How does a binder grip a surface where long, flexible, positively charged side chains lie among hydrophobic ones? Covering the hydrophobic groups is favorable, but every polar group that loses its water needs a new partner. Our target, an XRE family transcriptional regulator from Bacillota, poses this problem, and our binder is a nanobody. Nothing here is measured: all structures and outcomes come from computation.

The target sequence, possibly one domain of the protein, is: MTKETIAEKLLKLRSKKPRYEVAKEVGISLSALQMYENGQRIPRDDIKVRIANYYKVSVEAIFFDTKPHESCGSNEERRKTS

The starting nanobody is: EVQLVESGGGLVQPGGSLRLSCAASGSISNAIYEAWYRQAPGKGRELVAGILFGITIHYADSVKGRFTISRDNAKNTLYLQMNSLRPEDTAVYYCAFLLDDSSTGIPKYYWGQGTLVTVSS

This is the structural model for those sequences.
């Protein structure tokens, strides 16, 4: 997973929540969160878990490349074939 | 406000199958995250399976190869197909959606009320 792909996911997950609020709840500095969201740094594994737990999303979904399940792929395949 | 209606729970023998459904009253096609969680008696709530941005799927290690999460956009419904069920799968299962709140733009979780799955001989 590239730093840019991770950053994009983190920005979408935070959406319009204040960055300082997320950093506080995750237990990281504001500058660290900014680096993750700007694509400048990938979090260490313990921080990955804290971020995933905060958003209640799996670590793998955010920080690792996994292919969509066929049902989700069926939606995209349906659009491609129609 | 999105309302979630879960169904498909019940009593089943070990090795059996169930399909859980979670029908949403509003559109879920643009959900940030869609997931099934479960909570066994005396334990914390744990993630079972999830779909991030409608693309990235993950399963808990304990259910990989036995459970399948899927979404039907036309029916606005999230499914969990549970095969080869075991007594340790006994829990209340909850569907959850992370959606942007239309008034604030801040993501908000919406939770179902839960459906009980009991795996017992």
């Amino acid at each position: 997973m590239t730093k840019e792909t991770i950053a994009e996911k983190l920005l979408k997950l935070r959406s319009k929540k204040p960055r300082y609020e997320v950093a506080k709840e995750v237990g990281i500095s504001l500058s660290a969160l900014q680096m993750y969201e700007n694509g400048q740094r990938i979090p260490r594994d313990d921080i990955k878990v804290r971020i995933a737990n905060y958003y209640k999303v799996s670590v793998e979904a955010i920080f690792f490349d996994t292919k969509p399940h066929e049902s989700c792929g069926s939606n995209e395949e349906r659009r491609k074939t129609s | 406000e999105v309302q979630l209606v879960e169904s498909g729970g019940g009593l089943v023998q070990p090795g059996g199958s169930l399909r859980l459904s979670c029908a949403a009253s509003g559109s879920i096609s643009n959900a940030i995250y869609e997931a099934w969680y479960r909570q066994a008696p005396g334990k914390g709530r744990e993630l079972v399976a999830g779909i991030l941005f409608g693309i990235t799927i993950h399963y808990a290690d304990s259910v990989k190869g036995r459970f399948t999460i899927s979404r039907d956009n036309a029916k606005n419904t999230l499914y969990l197909q549970m095969n080869s069920l075991r007594p340790e799968d006994t829990a209340v299962y909850y569907c959850a959606f992370l959606l942007d709140d239309s008034s604030t733009g801040i993501p908000k979780y919406y939770w179902g009320q839960g459906t009980l799955v009991t795996v017992s001989s």

Residues are numbered sequentially along each chain, with no antibody numbering scheme. Every substitution is in the binder, and each trial is compared with the parent sequence, the best design up to that point. The starting nanobody has no reliably modelled position on the target.

Does P107A, in CDR3, compromise binding? Prediction: yes, binding is compromised. Alanine frees a backbone that proline restrains, but neither version docks convincingly, so contacts cannot explain the loss.

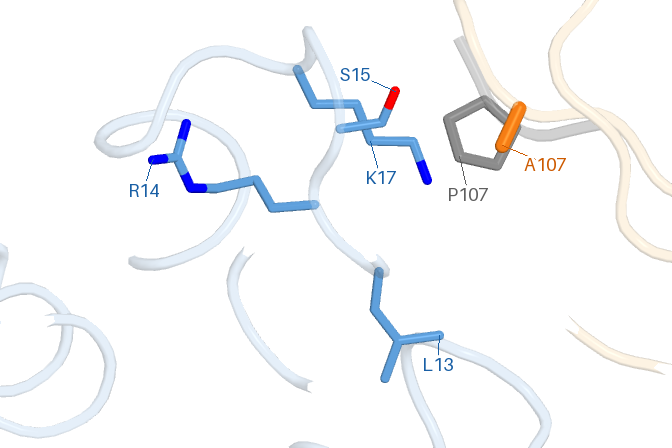
P107A near target Leu13, Arg14, Ser15 and Lys17, with the old side chain gray, the new one orange and target residues blue. Throughout, dashed lines are the polar contacts of just the one model drawn; the text counts only contacts that most of the models share.

Is the combination of I32T and Y33G in CDR1, Y59F in CDR2 and G105R in CDR3 neutral for binding? Prediction: no, it is detrimental. The placement stays uncertain, and we cannot apportion blame among simultaneous substitutions.

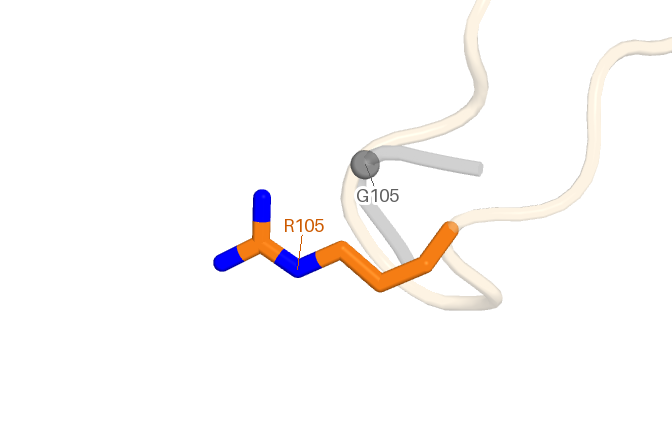
G105R, with the old binder laid onto the new pose and no target residue close enough to draw.

Would you expect F53E, in CDR2, to improve, impair or maintain binding? Prediction: it likely impairs it. A carboxylate might seem to suit a lysine-rich site, yet trading the aromatic ring for one yields no dependable pose.

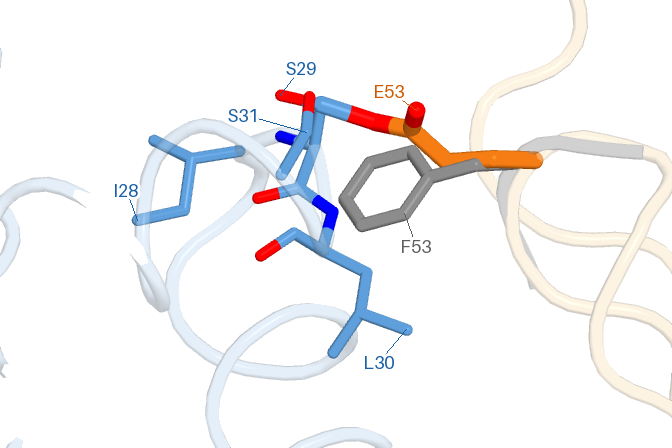
F53E near target Ile28, Ser29, Leu30 and Ser31, with the old binder laid onto the new pose.

Can you tell me whether Y59A, in CDR2, compromises binding? Prediction: it does. The phenol ring is gone, but with docking unresolved we cannot say what it contributes.

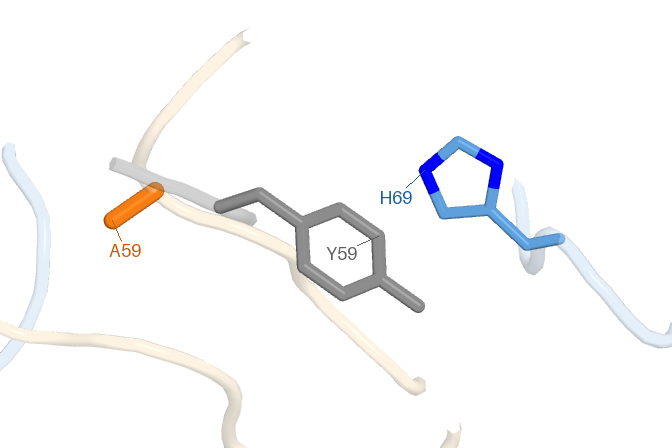
Y59A near target His69.

Is G54Y, also in CDR2, a neutral change? Prediction: no, it is unfavorable. Tyrosine adds bulk and restricts the backbone, though there is no trustworthy interface in which to trace the effect.

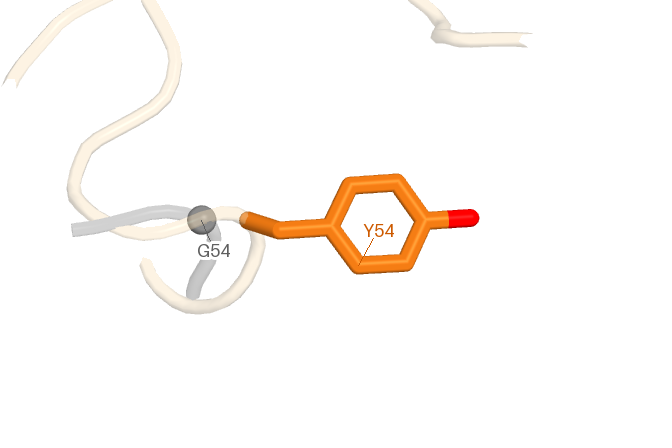
G54Y, with the old binder laid onto the new pose and no target residue within drawing range.

Does Y33L, in CDR1, improve, impair or maintain binding? Prediction: it likely impairs it. A branched hydrocarbon replaces the ring and its hydroxyl, and the binder still finds no definite seat.

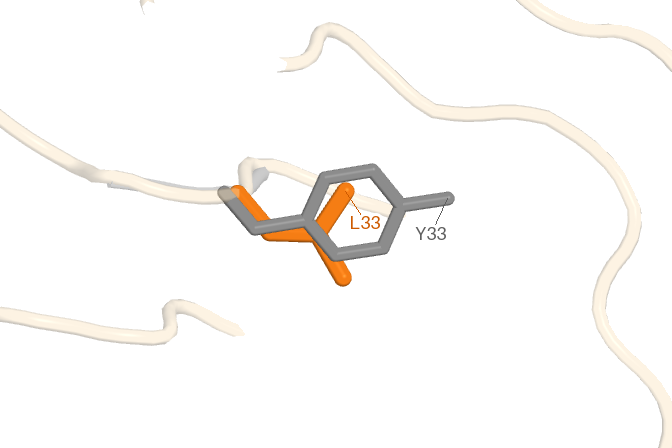
Y33L, with the old binder laid onto the new pose and no target residue near enough to show.

Will L98K, in CDR3, compromise binding? Prediction: yes, it weakens it. Adding positive charge against a basic site could be costly, but without a credible pose that is conjecture.

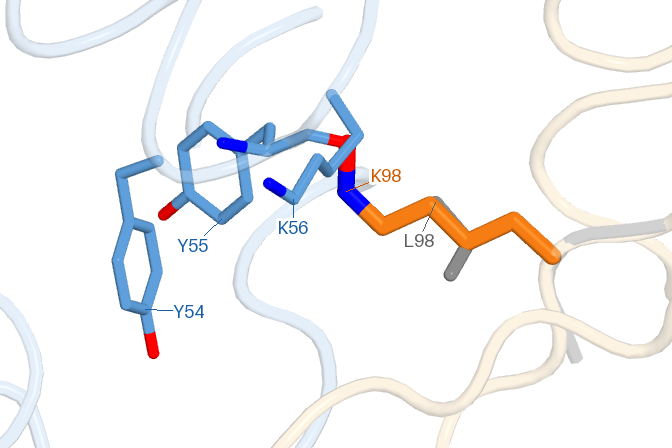
L98K near target Tyr54, Tyr55 and Lys56, with the old binder laid onto the new pose.

Is Y109D, in CDR3, neutral as far as binding goes? Prediction: no, it is detrimental. A short acid replaces a large aromatic, and no reliable contacts emerge to explain why. The starting nanobody remains the parent sequence.

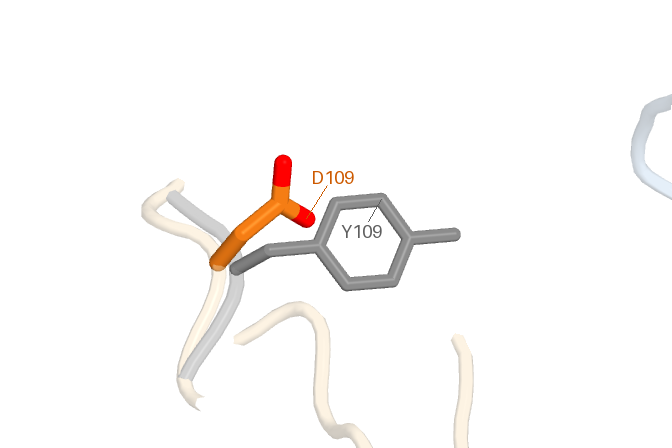
Y109D, with the old binder laid onto the new pose and no target residue close enough to draw.

What is your estimate for F53L, in CDR2: improved, impaired or maintained binding? Prediction: likely improved. The binder now has a defined pose, with Leu53 resting against target Lys9 and Lys12. Lysine's charge sits at the end of a hydrocarbon stem, and leucine plausibly fits those stems better than a rigid ring or a carboxylate does. F53L enters the parent sequence.

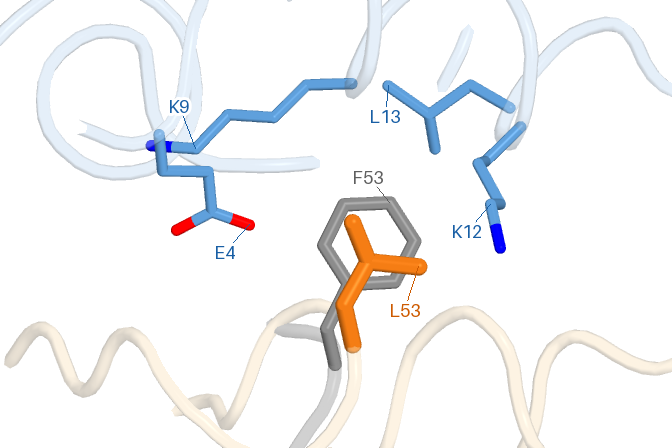
F53L near target Glu4, Lys9, Lys12 and Leu13.

Does S29D, in CDR1, compromise binding? Prediction: no, binding is about the same. The pose shifts, but neither serine nor aspartate holds a lasting contact with the target, so the new charge apparently finds no partner. We keep Ser29.

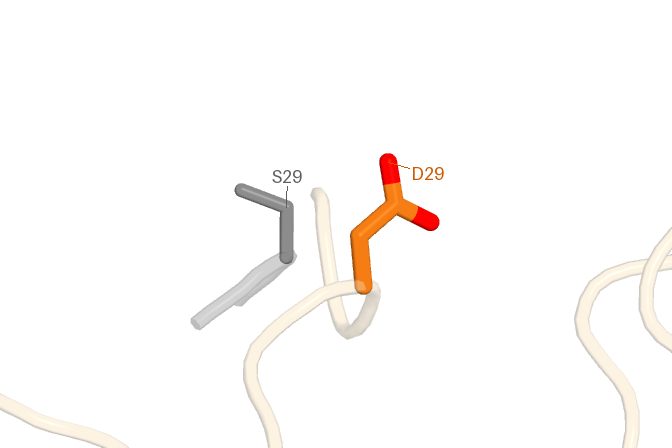
S29D, with no target residue within drawing range.

Taken together, are I32V and Y33W in CDR1, T56S in CDR2 and Y109R in CDR3 neutral? Prediction: no, they are strongly detrimental. In the parent sequence, Ile32 lies against target Leu13, Tyr33 against target Val57, and Thr56 against target Ala61. Binder Tyr109 leans on target Lys56 and hydrogen-bonds to the backbone of target Tyr55 and Lys56. The variant has no dependable pose at all. Each substitution alters a contact residue, so none can be singled out.

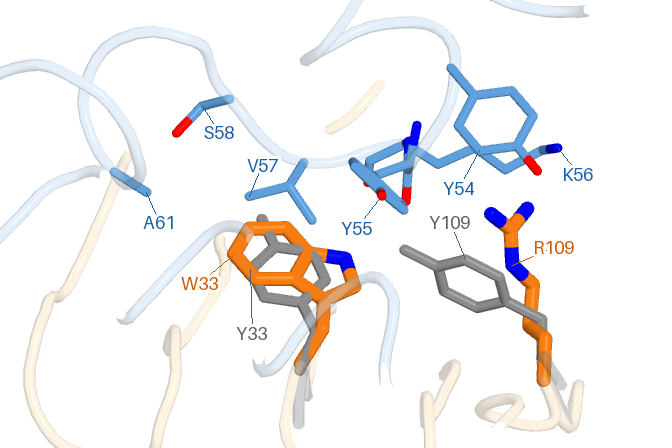
Y109R and Y33W near target Tyr55, Lys56, Val57 and Ser58, with the variant laid onto the earlier design's pose.

Should H58S, in CDR2, improve, impair or maintain binding? Prediction: it likely improves it greatly. Binder His58 both presses against and hydrogen-bonds to target Ser58 and Glu60. The serine keeps only the hydrogen bond to target Ser58, and the pose shifts. Lost contacts do not explain a gain, but perhaps the smaller side chain lets the rest of the binder settle more comfortably. H58S is carried forward.

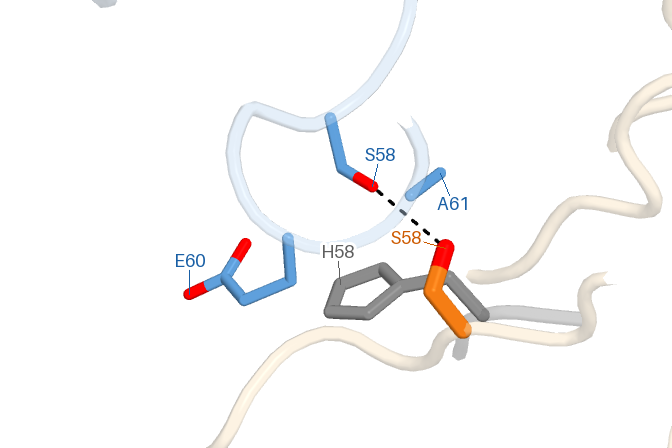
H58S near target Ser58, Glu60 and Ala61.

Is binding compromised by Y33H in CDR1, I55E and I57P in CDR2, and K108E in CDR3, made together? Prediction: it is not; it is strengthened. His33 keeps the tyrosine's contact with target Val57. Where Ile55 has no steady partner, Glu55 forms a salt bridge with target Lys9. Pro57 gives up isoleucine's faint touch on target Thr66, and position 108 has no consistent contact either way.

Elsewhere, framework Tyr37 and Leu47 gain packing on target Lys56 and Val57 respectively, while binder Thr56 leaves target Ala61. The salt bridge is an attractive explanation, but this trial cannot isolate it. All four substitutions join the parent sequence.

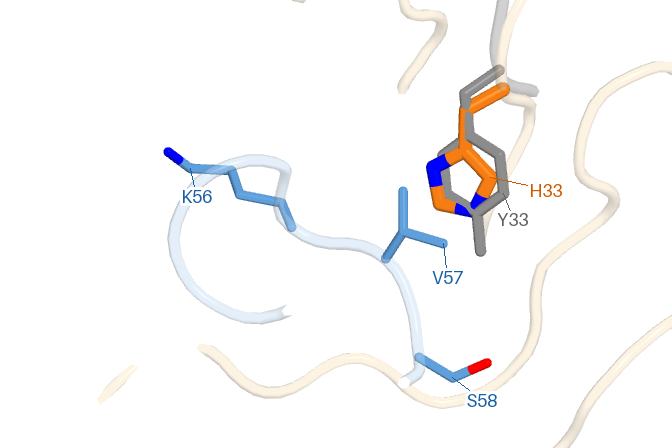
Y33H near target Lys56, Val57 and Ser58.

Is Y109Q, in CDR3, a neutral change? Prediction: no, it is highly detrimental. Tyrosine's hydrogen bonds to the backbone of target Tyr55 and Lys56 vanish along with its packing on Lys56, and framework Trp111 loses that lysine too. Glutamine can form hydrogen bonds, yet makes no steady contact here. The position probably needs the reach and flat face of the phenol ring, so Tyr109 stays.

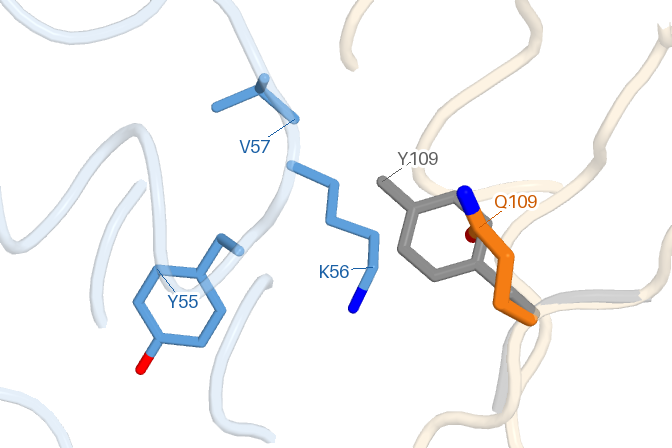
Y109Q near target Tyr55, Lys56 and Val57.

Does E55T, in CDR2, improve, impair or maintain binding? Prediction: it likely impairs it severely. The salt bridge to target Lys9 disappears. Thr55 instead lies against target Thr66, and binder Thr56 gains a hydrogen bond to the backbone of target Lys67, but these evidently do not compensate. Because this substitution stands alone, it suggests that glutamate's charge and length matter, and we retain Glu55.

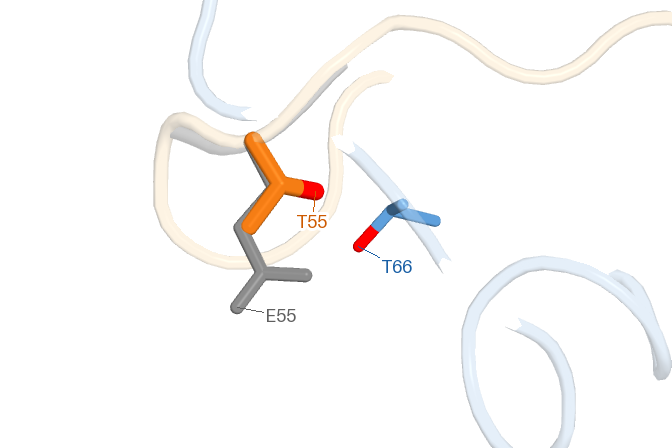
E55T near target Thr66, with the old binder laid onto the new pose.

Do N30D in CDR1 and L53F, E55I and P57I in CDR2 jointly compromise binding? Prediction: yes, they do. Positions 30 and 57 have no steady contact before or after. Phe53 meets target Lys9 and Lys12 just as leucine does, so a ring can occupy that spot. Ile55 forfeits the salt bridge, and binder Leu52 loses target Leu13, although binder Thr56 regains target Ala61. The missing charge pair is a plausible cause, though not a proven one, and the parent sequence is unchanged.

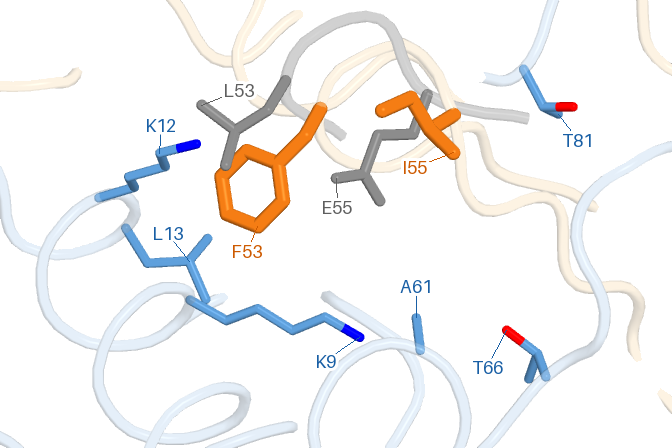
L53F and E55I near target Lys9, Lys12, Leu13, Ala61 and Thr66.

Is G105A, in CDR3, neutral for binding? Prediction: no, it is very harmful. The backbone of Gly105 hydrogen-bonds to target Ser15 and to the backbone of target Lys16. Alanine merely grazes Lys16, and framework Tyr37 loses its packing on target Lys56. Even a methyl group may obstruct this close approach, or disfavor a backbone shape that glycine adopts easily.

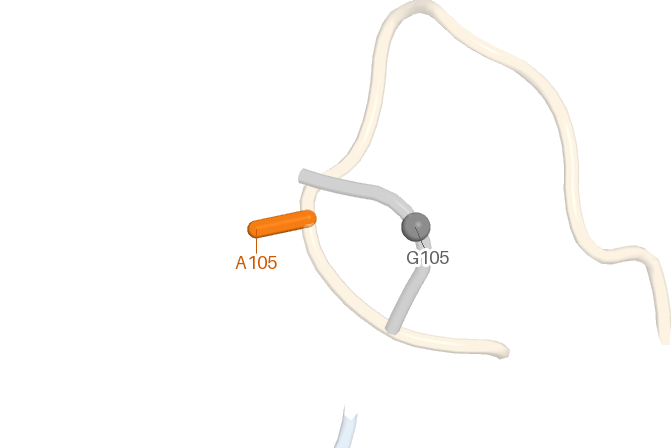
G105A, with the old binder laid onto the new pose and no target residue near enough to show.

Would G105P, at the same position, improve, impair or maintain binding? Prediction: it likely impairs it drastically. Glycine's bonds to target Ser15 and Lys16 give way to a model with no reliable pose. Proline adds bulk, locks the backbone and lacks an amide hydrogen. Together with alanine, it suggests that this position needs glycine's small size and freedom.

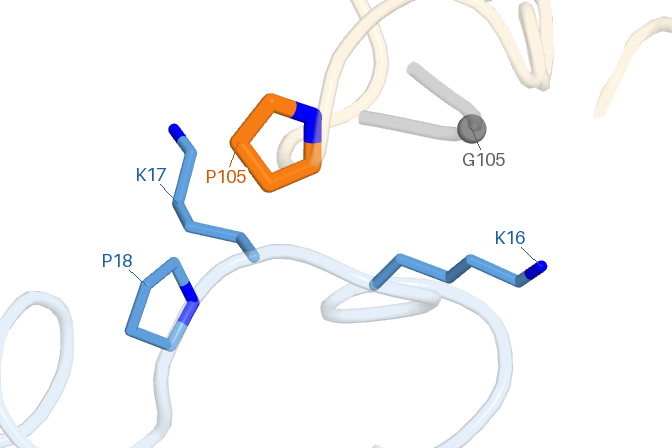
G105P near target Lys16, Lys17 and Pro18, with the variant laid onto the earlier design's pose.

The best design overall carries Y33H, F53L, I55E, I57P, H58S and K108E. It has a confidently modelled interface and is predicted to bind far better than the start.

Its sequence is: EVQLVESGGGLVQPGGSLRLSCAASGSISNAIHEAWYRQAPGKGRELVAGILLGETPSYADSVKGRFTISRDNAKNTLYLQMNSLRPEDTAVYYCAFLLDDSSTGIPEYYWGQGTLVTVSS

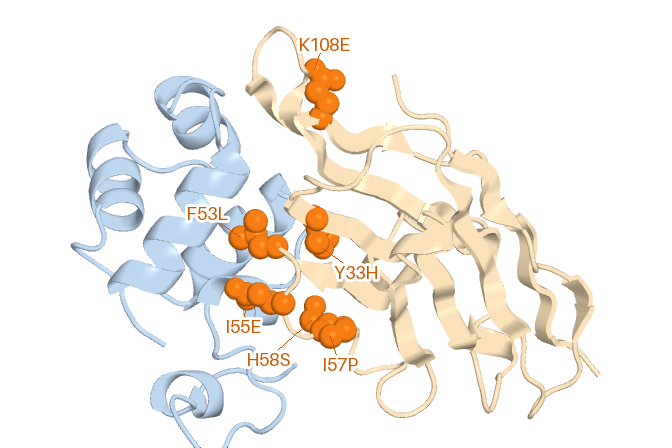
The whole final complex, with the target pale blue, the binder pale orange and side chains that differ from the start as orange spheres.

What, then, does this target want? The predictions favor leucine at binder position 53 against target Lys9 and Lys12, glutamate at 55 to pair with Lys9, and a small serine at 58 to bond with target Ser58. In CDR3 they favor glycine at 105, whose backbone meets the target loop at Ser15 and Lys16, and tyrosine at 109 to engage target Tyr55 and Lys56.

Around these, binder Ile32, His33, Leu47 and Leu52 cover the hydrophobic patch of target Leu13, Val57, Ala61 and Ile62. Framework Tyr37 and Trp111 lie against target Lys56, and framework Lys64 pairs with target Glu60, although none of these supporting contacts is tested alone.

The predictions argue against adding a side chain at 105, removing the ring at 109, losing the charge at 55 or restoring histidine at 58. Nor is acid welcome everywhere on this basic surface: it appears to help where it reaches a lysine's tip, but makes little difference at 29 and is unfavorable in the trials at 53 and 109.